# Substitutions in a nanobody against CyaY

The target was the iron-sulfur cluster assembly protein CyaY from Gammaproteobacteria.

Target sequence: MNDTSFELRAEQTLESIVEALEALEALDDTEIDLIDGVLTLEFDDGSQIIMNRQAAANQLWMASPDGPAHFDMRDDGWKNDKTGEDLADALGGALSRKLGSRVAIVI

Starting nanobody, numbered sequentially along the chain: QVQLVESGGGLVQPGRSLRLSCAASGYAVKFYFFAWYRQAPGKQRELVASIYNNGFTDYADSVKGRFTISRDNGKNTVYLQMNSLKPEDTAVYYCNVNPPDYWGQGTQVTVSS

This is the structural model for those sequences.
């Protein structure tokens, strides 16, 4: 794990997520945007998953139909501040529930 | 340049209600995220409630069921309805938006018998 600033690590993480999402055929009909540090997935039914930075807490935040989740910057990645769940696993879970099929995110 | 203006704070008795407003002004005011934070004397600033442009919300455990965050996208304004106020809710309340990260100057809420 490199010693990078929160802003750099958050940006790199969001870019890696976009790259992983764009490789998935299951998301071919999903609009994926990363604009000004906000990642937005919009599905056919108009529902969304949104990820943004919260610098005041050194966290990445995710809002999905499953509700909000906040991920702490850690040496070993990004972990849910209440459950310890890894960010990629949480996103994969939210996608799997939304799409009705298993989706895994590896970053 | 974006400016955030909080209003609606004041002195109230326990059990009463207040409604805070945060109006964002400035060019290209499209924010994905609004939040209310508060800071009591001698304590760290804490998240109270947040709302995304798609309507997703989150609340601190200490205010769940008593406070409601809402927004009017047409006015670029977010509200915090604070019901059943307690002395522990006494703090300066700050509005925050991102991206980019902007903060208001704060509005004082004092709950005292």
């Amino acid at each position: 794990m490199n010693d990078t600033s929160f802003e750099l690590r958050a940006e790199q993480t969001l870019e890696s997520i976009v790259e992983a999402l764009e490789a998935l055929e299951a998301l071919d009909d999903t609009e994926i945007d990363l604009i000004d540090g906000v990642l937005t997935l919009e599905f056919d039914d108009g529902s969304q998953i949104i990820m943004n930075r919260q610098a005041a807490a050194n966290q990445l935040w995710m809002a999905s139909p499953d509700g909000p989740a906040h991920f702490d910057m850690r040496d070993d990645g990004w972990k849910n501040d209440k459950t310890g769940e890894d960010l990629a696993d949480a996103l994969g879970g939210a996608l799997s529930r939304k799409l009705g099929s298993r989706v895994a995110i590896v970053i | 340049q974006v400016q955030l203006v909080e209003s609606g704070g004041g002195l109230v008795q326990p059990g009463r209600s207040l409604r805070l407003s945060c109006a964002a002004s400035g060019y290209a005011v499209k924010f994905y995220f609004f939040a209310w934070y508060r800071q009591a004397p001698g304590k760290q600033r804490e998240l109270v409630a947040s709302i995304y442009n798609n309507g997703f919300t989150d609340y601190a455990d200490s205010v769940k069921g008593r406070f409601t965050i809402s927004r009017d996208n047409g006015k670029n304004t977010v509200y915090l309805q604070m019901n059943s106020l307690k002395p522990e809710d006494t703090a300066v309340y700050y509005c925050n938006v991102n991206p980019p990260d902007y903060w208001g100057q704060g509005t004082q809420v004092t709950v005292s018998s």

All structures and effects on binding described here were computed, not measured.

## 1. F33H

Phe33, in the binder's CDR1, rested against Trp61 on a target strand. The predicted verdict on F33H was an equivalent binder, and the starting sequence remained the working design. Histidine kept the Trp61 contact, although the binder's Asn96 lost its hydrogen bond to target Gln54. A more polar ring seemed an adequate stand-in.

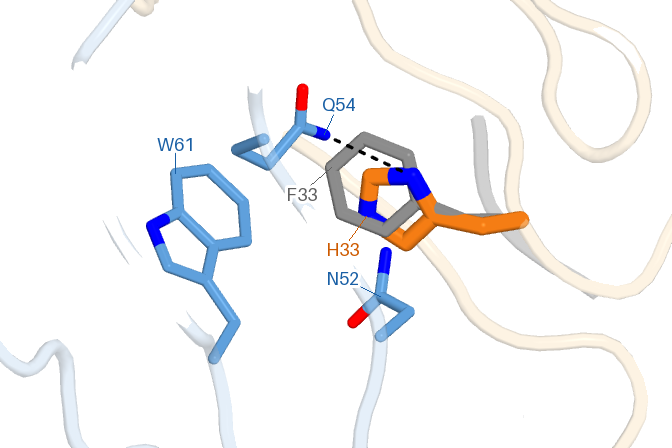
F33H near Asn52, Gln54 and Trp61, with the old side chain gray, the new one orange and target residues blue. These views use one predicted model apiece and draw its polar contacts as dashes; only those that persist from model to model count as bonds in the text.

## 2. Y32V

The neighboring Tyr32 lay against target Val38. According to the prediction, Y32V made the binder better at holding the target, and it was carried forward. Valine preserved the contact, while binder Asp58 lost a hydrogen bond to target His70. In this setting, a compact hydrophobic group may have fitted Val38 more easily.

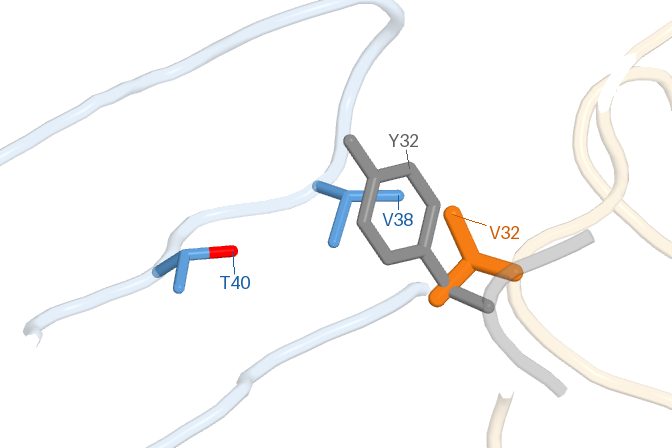
Y32V beside target Val38 and Thr40.

## 3. Y52F

Tyr52, in the binder's CDR2, touched target Ile50, Asn52 and Ala63 and hydrogen-bonded to that asparagine. Against the working design, Y52F was predicted to bind far worse and was dropped. No reliable placement emerged for the variant. Phenylalanine lacks only the hydroxyl, so this version of the interface probably depended on that group.

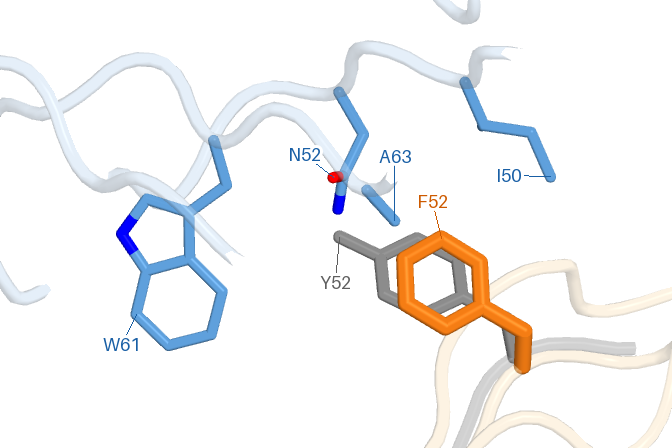
Y52F laid onto the earlier pose, with target Ile50, Asn52, Trp61 and Ala63.

## 4. F56W

Phe56, also in CDR2, met target Ala63 and Gly67. The computed verdict on F56W was an impaired binder, so phenylalanine stayed. Tryptophan kept Ala63 but traded Gly67 for Ser64 and Pro65. Its double ring may have been too bulky to settle against this loop of small residues.

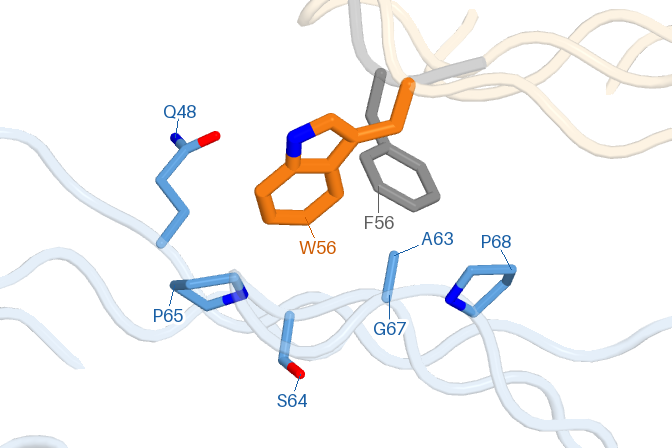
F56W with target Gln48, Ala63, Ser64, Pro65, Gly67 and Pro68.

## 5. N98H

Asn98, in the binder's CDR3, hydrogen-bonded to target Asn52. The prediction had N98H holding the target less well, and it was set aside. Histidine lay against Val38 instead, and the bond from binder Asp58 to target His70 returned. A rigid ring probably suited this polar site less than a short amide did.

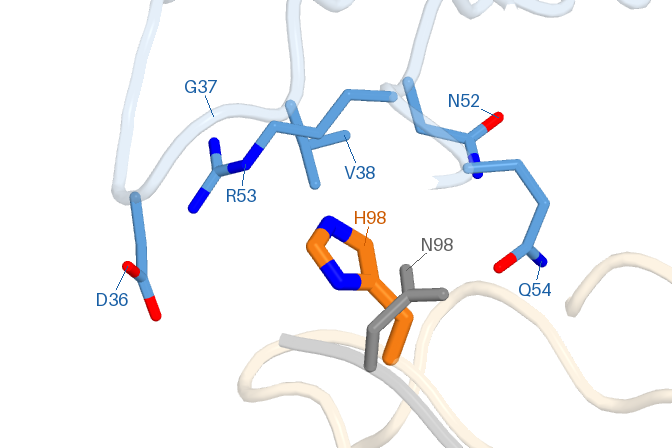
N98H among target Asp36, Gly37, Val38, Asn52, Arg53 and Gln54.

## 6. F33D/D58V

This design replaced Phe33, which touched target Trp61, and CDR2's Asp58, which touched target Pro68. Compared with the working design, F33D/D58V was expected to bind much more weakly and was discarded. The complex could not be modelled with confidence. A charge against the tryptophan could have been costly, as could a nonpolar group near target His70, but the two effects could not be separated.

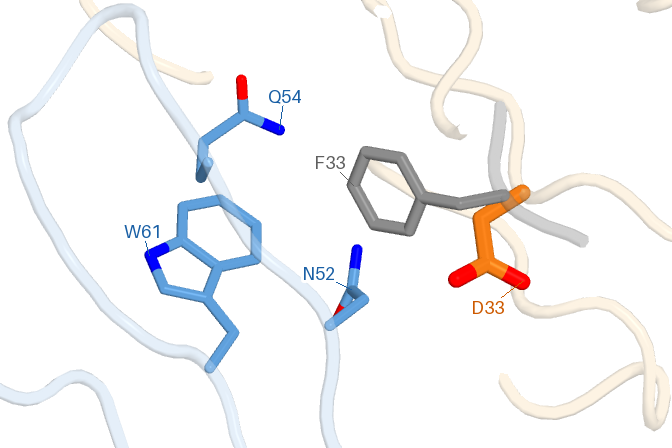
F33D laid onto the earlier pose, near target Asn52, Gln54 and Trp61.

## 7. D101S

Asp101, in CDR3, only grazed target Asn2 and Gln54. For D101S, the prediction was a severely impaired binder, and aspartate was retained. The variant had no dependable binding orientation. Such faint contacts did not explain the loss, though the aspartate may have helped to shape its own loop.

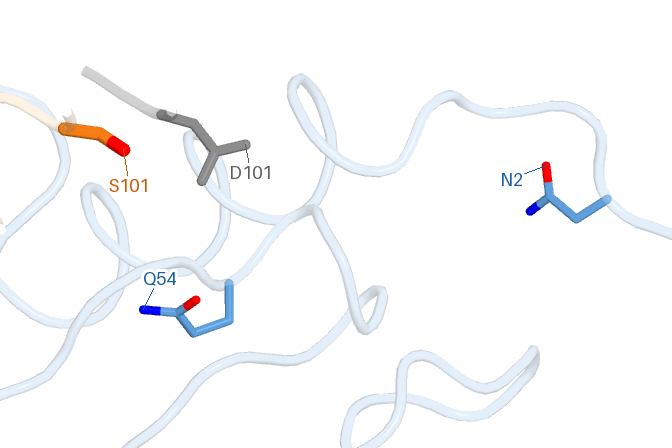
D101S near target Asn2 and Gln54.

## 8. N98L

Here leucine replaced the binder's Asn98, the hydrogen-bond partner of target Asn52. By the prediction, N98L weakened the hold on the target, and it was not kept. Leucine touched Val38 and Asn52 without a hydrogen bond. Elsewhere, binder Tyr37 reached target Ala56, binder Pro99 reached target Ile35, and binder Asp58 bonded to target His70. These additions did not compensate, which again suggested a preference for a small polar residue at 98.

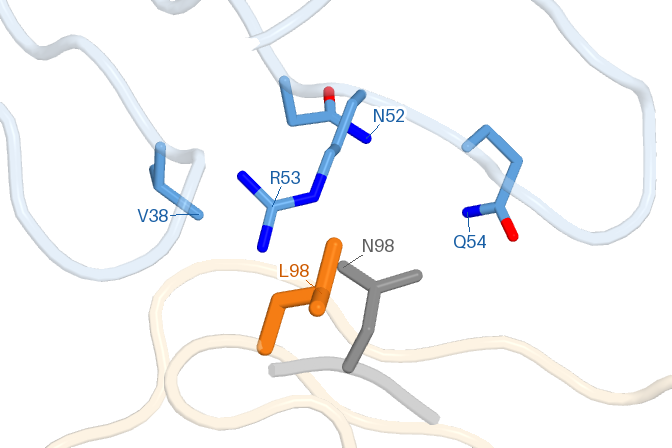
N98L with target Val38, Asn52, Arg53 and Gln54.

## 9. V32R/S50D

The binder's Val32 sat against target Val38, and its Ser50, in CDR2, skimmed target Trp61. Relative to the working design, V32R/S50D was predicted to bind far worse and was abandoned. No trustworthy complex was obtained. Both substitutions put charges beside largely nonpolar side chains, and either or both might have been responsible.

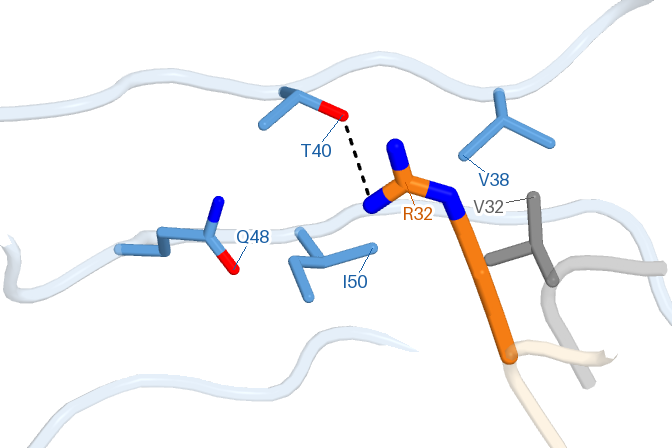
V32R near target Val38, Thr40, Gln48 and Ile50.

## 10. V32G/S50G

The same two binder residues, facing target Val38 and Trp61, were reduced to glycine. The computed verdict on V32G/S50G was a comparable binder, leaving the working design unchanged. Neither glycine made a steady contact. The binder's Tyr52 stopped packing on target Asn52, and its Asn98 exchanged a bond to that residue for contact with target Gln54. Binder Asp58 bonded to target His70, and binder Asp61 formed a salt bridge with target Lys82. These gains may have offset the losses.

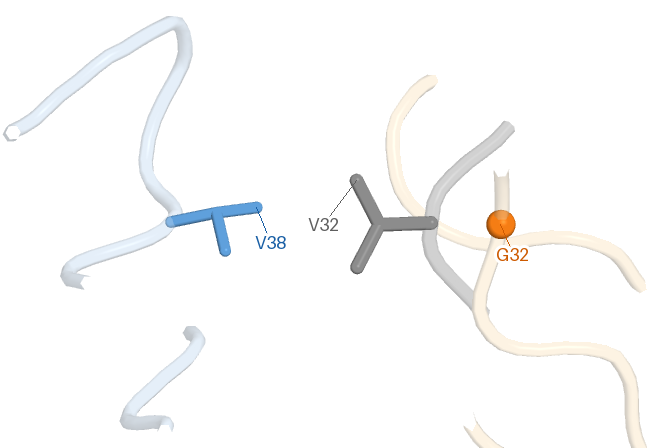
V32G beside target Val38.

## 11. F33N

Asparagine replaced Phe33, the CDR1 ring resting on target Trp61. According to the prediction, F33N improved the hold on the target, and it joined Y32V in the working design. Asn33 still touched Trp61, now accompanied by binder Ser50, and binder Asp58 bonded to target His70. Binder Asn98 bonded to target Asn52 through its backbone instead of its side chain, while binder Tyr37 lost its bond to target Gln54. The smaller, neutral residue may have let its neighbors settle closer.

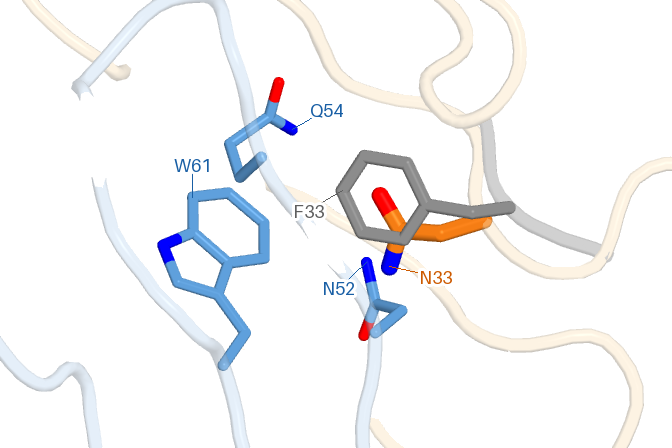
F33N with target Asn52, Gln54 and Trp61.

## 12. D58N/N98L

Binder Asp58 now touched target Pro68 and bonded to His70. Binder Asn98 touched target Gln54 and Ala55, bonding to the Ala55 backbone and, through its own backbone, to Asn52. Against the working design, D58N/N98L was expected to bind far worse and was rejected. Its position on the target was uncertain. Leucine had already been unfavorable alone, and removing the charge near His70 may have added to the cost, although D58N was not tested separately.

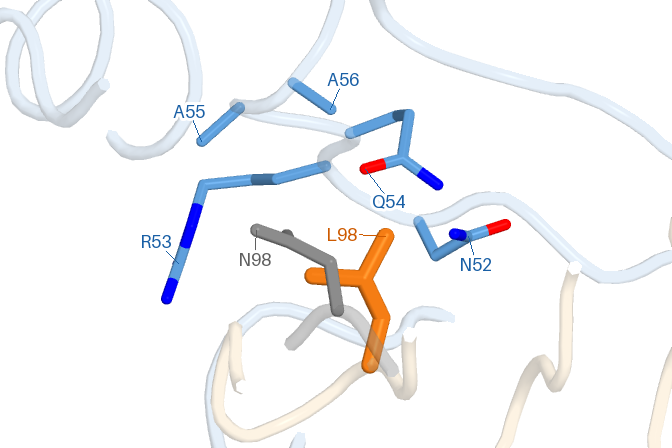
N98L laid onto the earlier pose, with target Asn52, Arg53, Gln54, Ala55 and Ala56.

## 13. Y52F/F56I/D58E

Three CDR2 residues changed together. Tyr52 had touched target Ile50 and Ala63 and bonded to Asn52, Phe56 had covered target Ala63, Ser64 and Pro65, and Asp58 had met target Pro68 and His70. The predicted verdict on Y52F/F56I/D58E was an improved binder, and all three were carried forward.

Phe52 lay against Trp61 and Ala63, Ile56 spanned Ala63, Ser64, Gly67 and Pro68, and Glu58 kept the Pro68 contact and His70 bond. Binder Asn33 gained a bond to target Gln54, and binder Asn54 one to the backbone of target Gln48. No single substitution could be credited. Y52F had been very damaging alone, so its new neighbors, including Asn33, probably allowed a packing arrangement that no longer needed the hydroxyl.

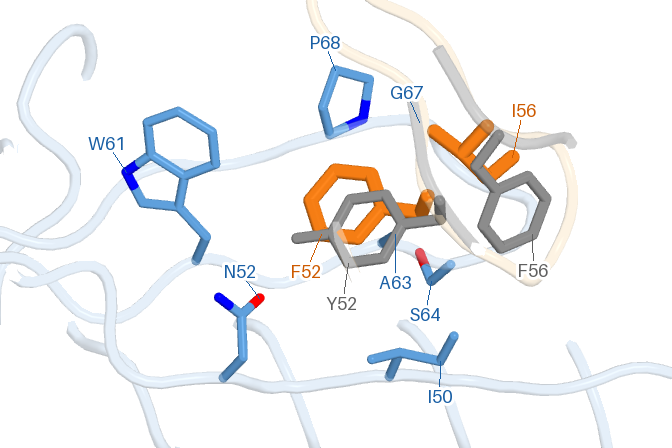
Y52F/F56I with target Ile50, Asn52, Trp61, Ala63, Ser64, Gly67 and Pro68.

## 14. F31R/V32Y

In CDR1, Phe31 had no consistent target contact, while Val32 touched target Val38 and Asn52. The prediction made F31R/V32Y much worse at holding the target, and the working design stood. Arg31 reached Ile35, and Tyr32 bonded to Asp36 but no longer covered Val38. Binder Asn33 left target Trp61 and switched its hydrogen bond from Gln54 to Asn52. The pair seemed to have pulled CDR1 away from useful contacts.

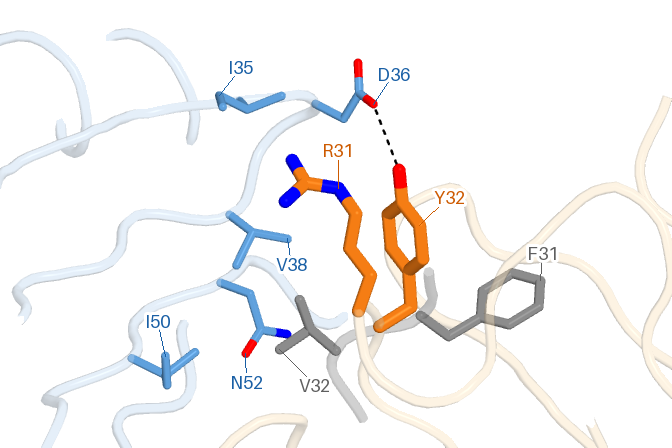
F31R/V32Y near target Ile35, Asp36, Val38, Ile50 and Asn52.

## 15. E58D/N98S

Binder Glu58 touched target Pro68 and His70, bonding to the latter, and binder Asn98 bonded to target Gln54 and the Ala55 backbone. Compared with the working design, E58D/N98S was predicted to bind better and was adopted. Asp58 retained the Pro68 contact and His70 bond. Ser98 bonded to Gln54, to the Arg53 backbone and, through its own backbone, to Asn52. The binder's Tyr37, Ser50 and Phe52 gained contact with target Ala56, Trp61 and Ile50, respectively. Shorter side chains may have permitted a closer approach, though their separate contributions were unknown.

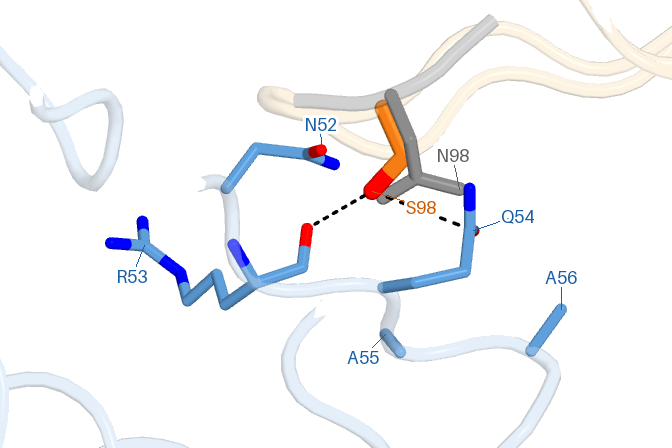
N98S with target Asn52, Arg53, Gln54, Ala55 and Ala56.

## 16. F31R/V32Y

This CDR1 pair was tried again, now alongside Asp58 and Ser98. Phe31 still lacked a steady partner, and Val32 touched target Val38 and Ile50. The computed verdict on F31R/V32Y was a stronger binder, and it became the working design.

Arg31 lay against Ile35 and Val38, presumably through the hydrocarbon part of its side chain, and Tyr32 covered Asp36 and Val38. Binder Asn96 gained a bond to target Gln54, while Ser98 lost its bonds to target Asn52 and Arg53. The reversal from design 14 depended on the changes at 58 and 98. Perhaps the smaller serine left room for CDR1 to stay on Val38.

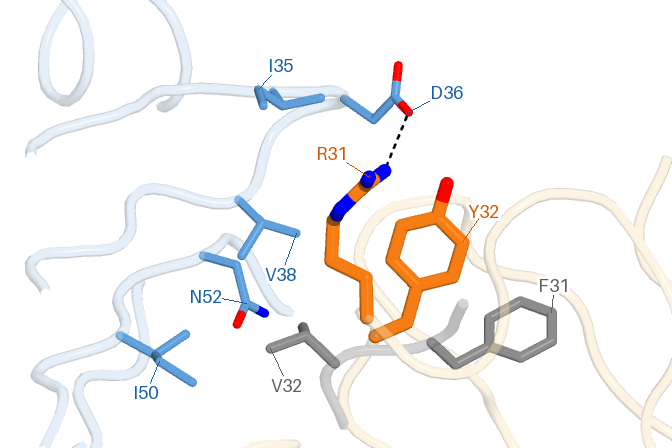
F31R/V32Y with target Ile35, Asp36, Val38, Ile50 and Asn52.

## 17. S50G

The binder's Ser50 now rested on target Trp61. According to the prediction, S50G held the target about equally well, so serine stayed. Glycine scarcely reached Trp61. Binder Phe52 gained contact with target Met62, while binder Asn54 lost its bonds to the target backbone at Gln48 and Ala63. The serine side chain apparently contributed little on balance.

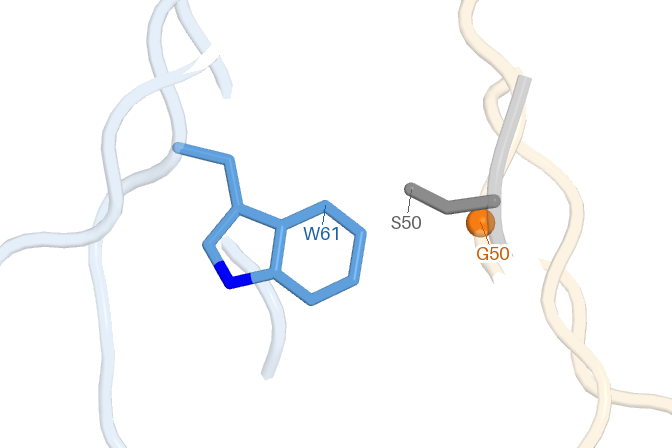
S50G beside target Trp61.

## 18. S50D

Aspartate replaced the same serine against target Trp61. Relative to the working design, S50D was predicted to bind worse and was not retained. Asp50 touched Trp61 and bonded to target His70, but binder Asp58 lost its own bond to that histidine, and binder Ser98 lost its bond to target Gln54. The new carboxylate probably competed with Asp58 while sitting unfavorably against the tryptophan.

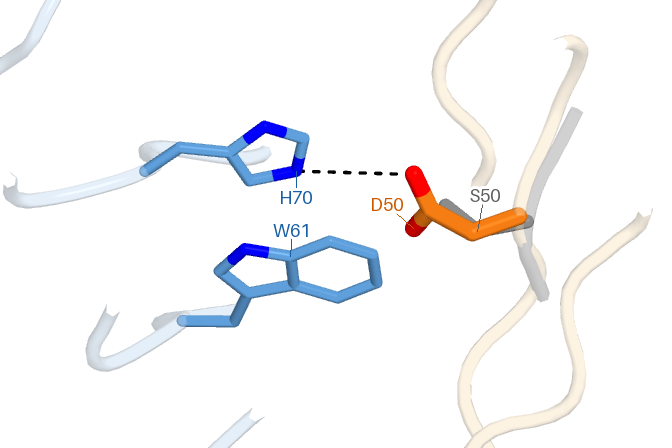
S50D with target Trp61 and His70.

## The final design

Design 16 was the best overall, with a confidently modelled interface and far better predicted binding than the starting nanobody. Its net substitutions were F31R/F33N/Y52F/F56I/N98S, since positions 32 and 58 had returned to their original residues.

Final sequence: QVQLVESGGGLVQPGRSLRLSCAASGYAVKRYNFAWYRQAPGKQRELVASIFNNGITDYADSVKGRFTISRDNGKNTVYLQMNSLKPEDTAVYYCNVSPPDYWGQGTQVTVSS

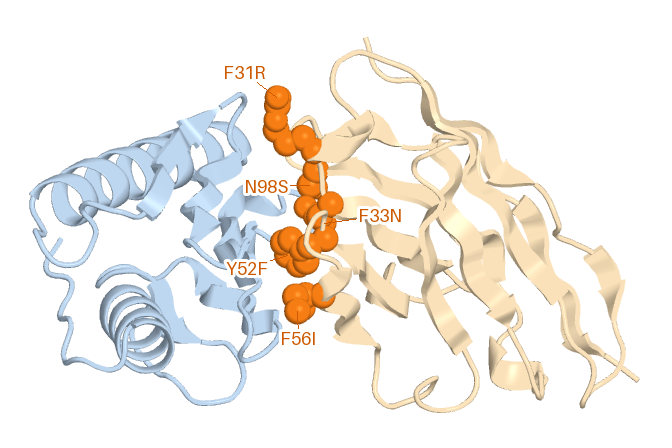
The final complex, with the target pale blue, the binder pale orange and side chains that differ from the start as orange spheres.

## What the predictions favored against CyaY

The predictions favored nonpolar packing across the target's strands, supported by short polar side chains. In CDR2, Phe52 covered target Ile50, Trp61 and Ala63, Ile56 fitted the stretch from Ala63 to Pro68, and an acidic residue at 58 bonded to His70. Binder Asn54 added bonds to the target backbone. Small, uncharged residues suited the positions facing target Trp61: asparagine at 33, and serine or glycine at 50.

The binder's Tyr37, Asn96 and Ser98 converged on target Gln54 with hydrogen bonds, while its Leu47, Pro99 and Trp103 packed on target Trp61, Val38 and Ala56, respectively. Arg31 and Tyr32 covered the target patch from Ile35 to Val38, but were favored only once Asp58 and Ser98 were present.

The predictions argued against tryptophan at 56, histidine or leucine at 98, aspartate at 50 and serine in place of Asp101. Both designs that removed the acid at 58 also fared very poorly, though each carried another substitution. Above all, they favored judging substitutions in context, because Y52F and F31R/V32Y each caused a large predicted loss in one setting and belonged to an improved design in another.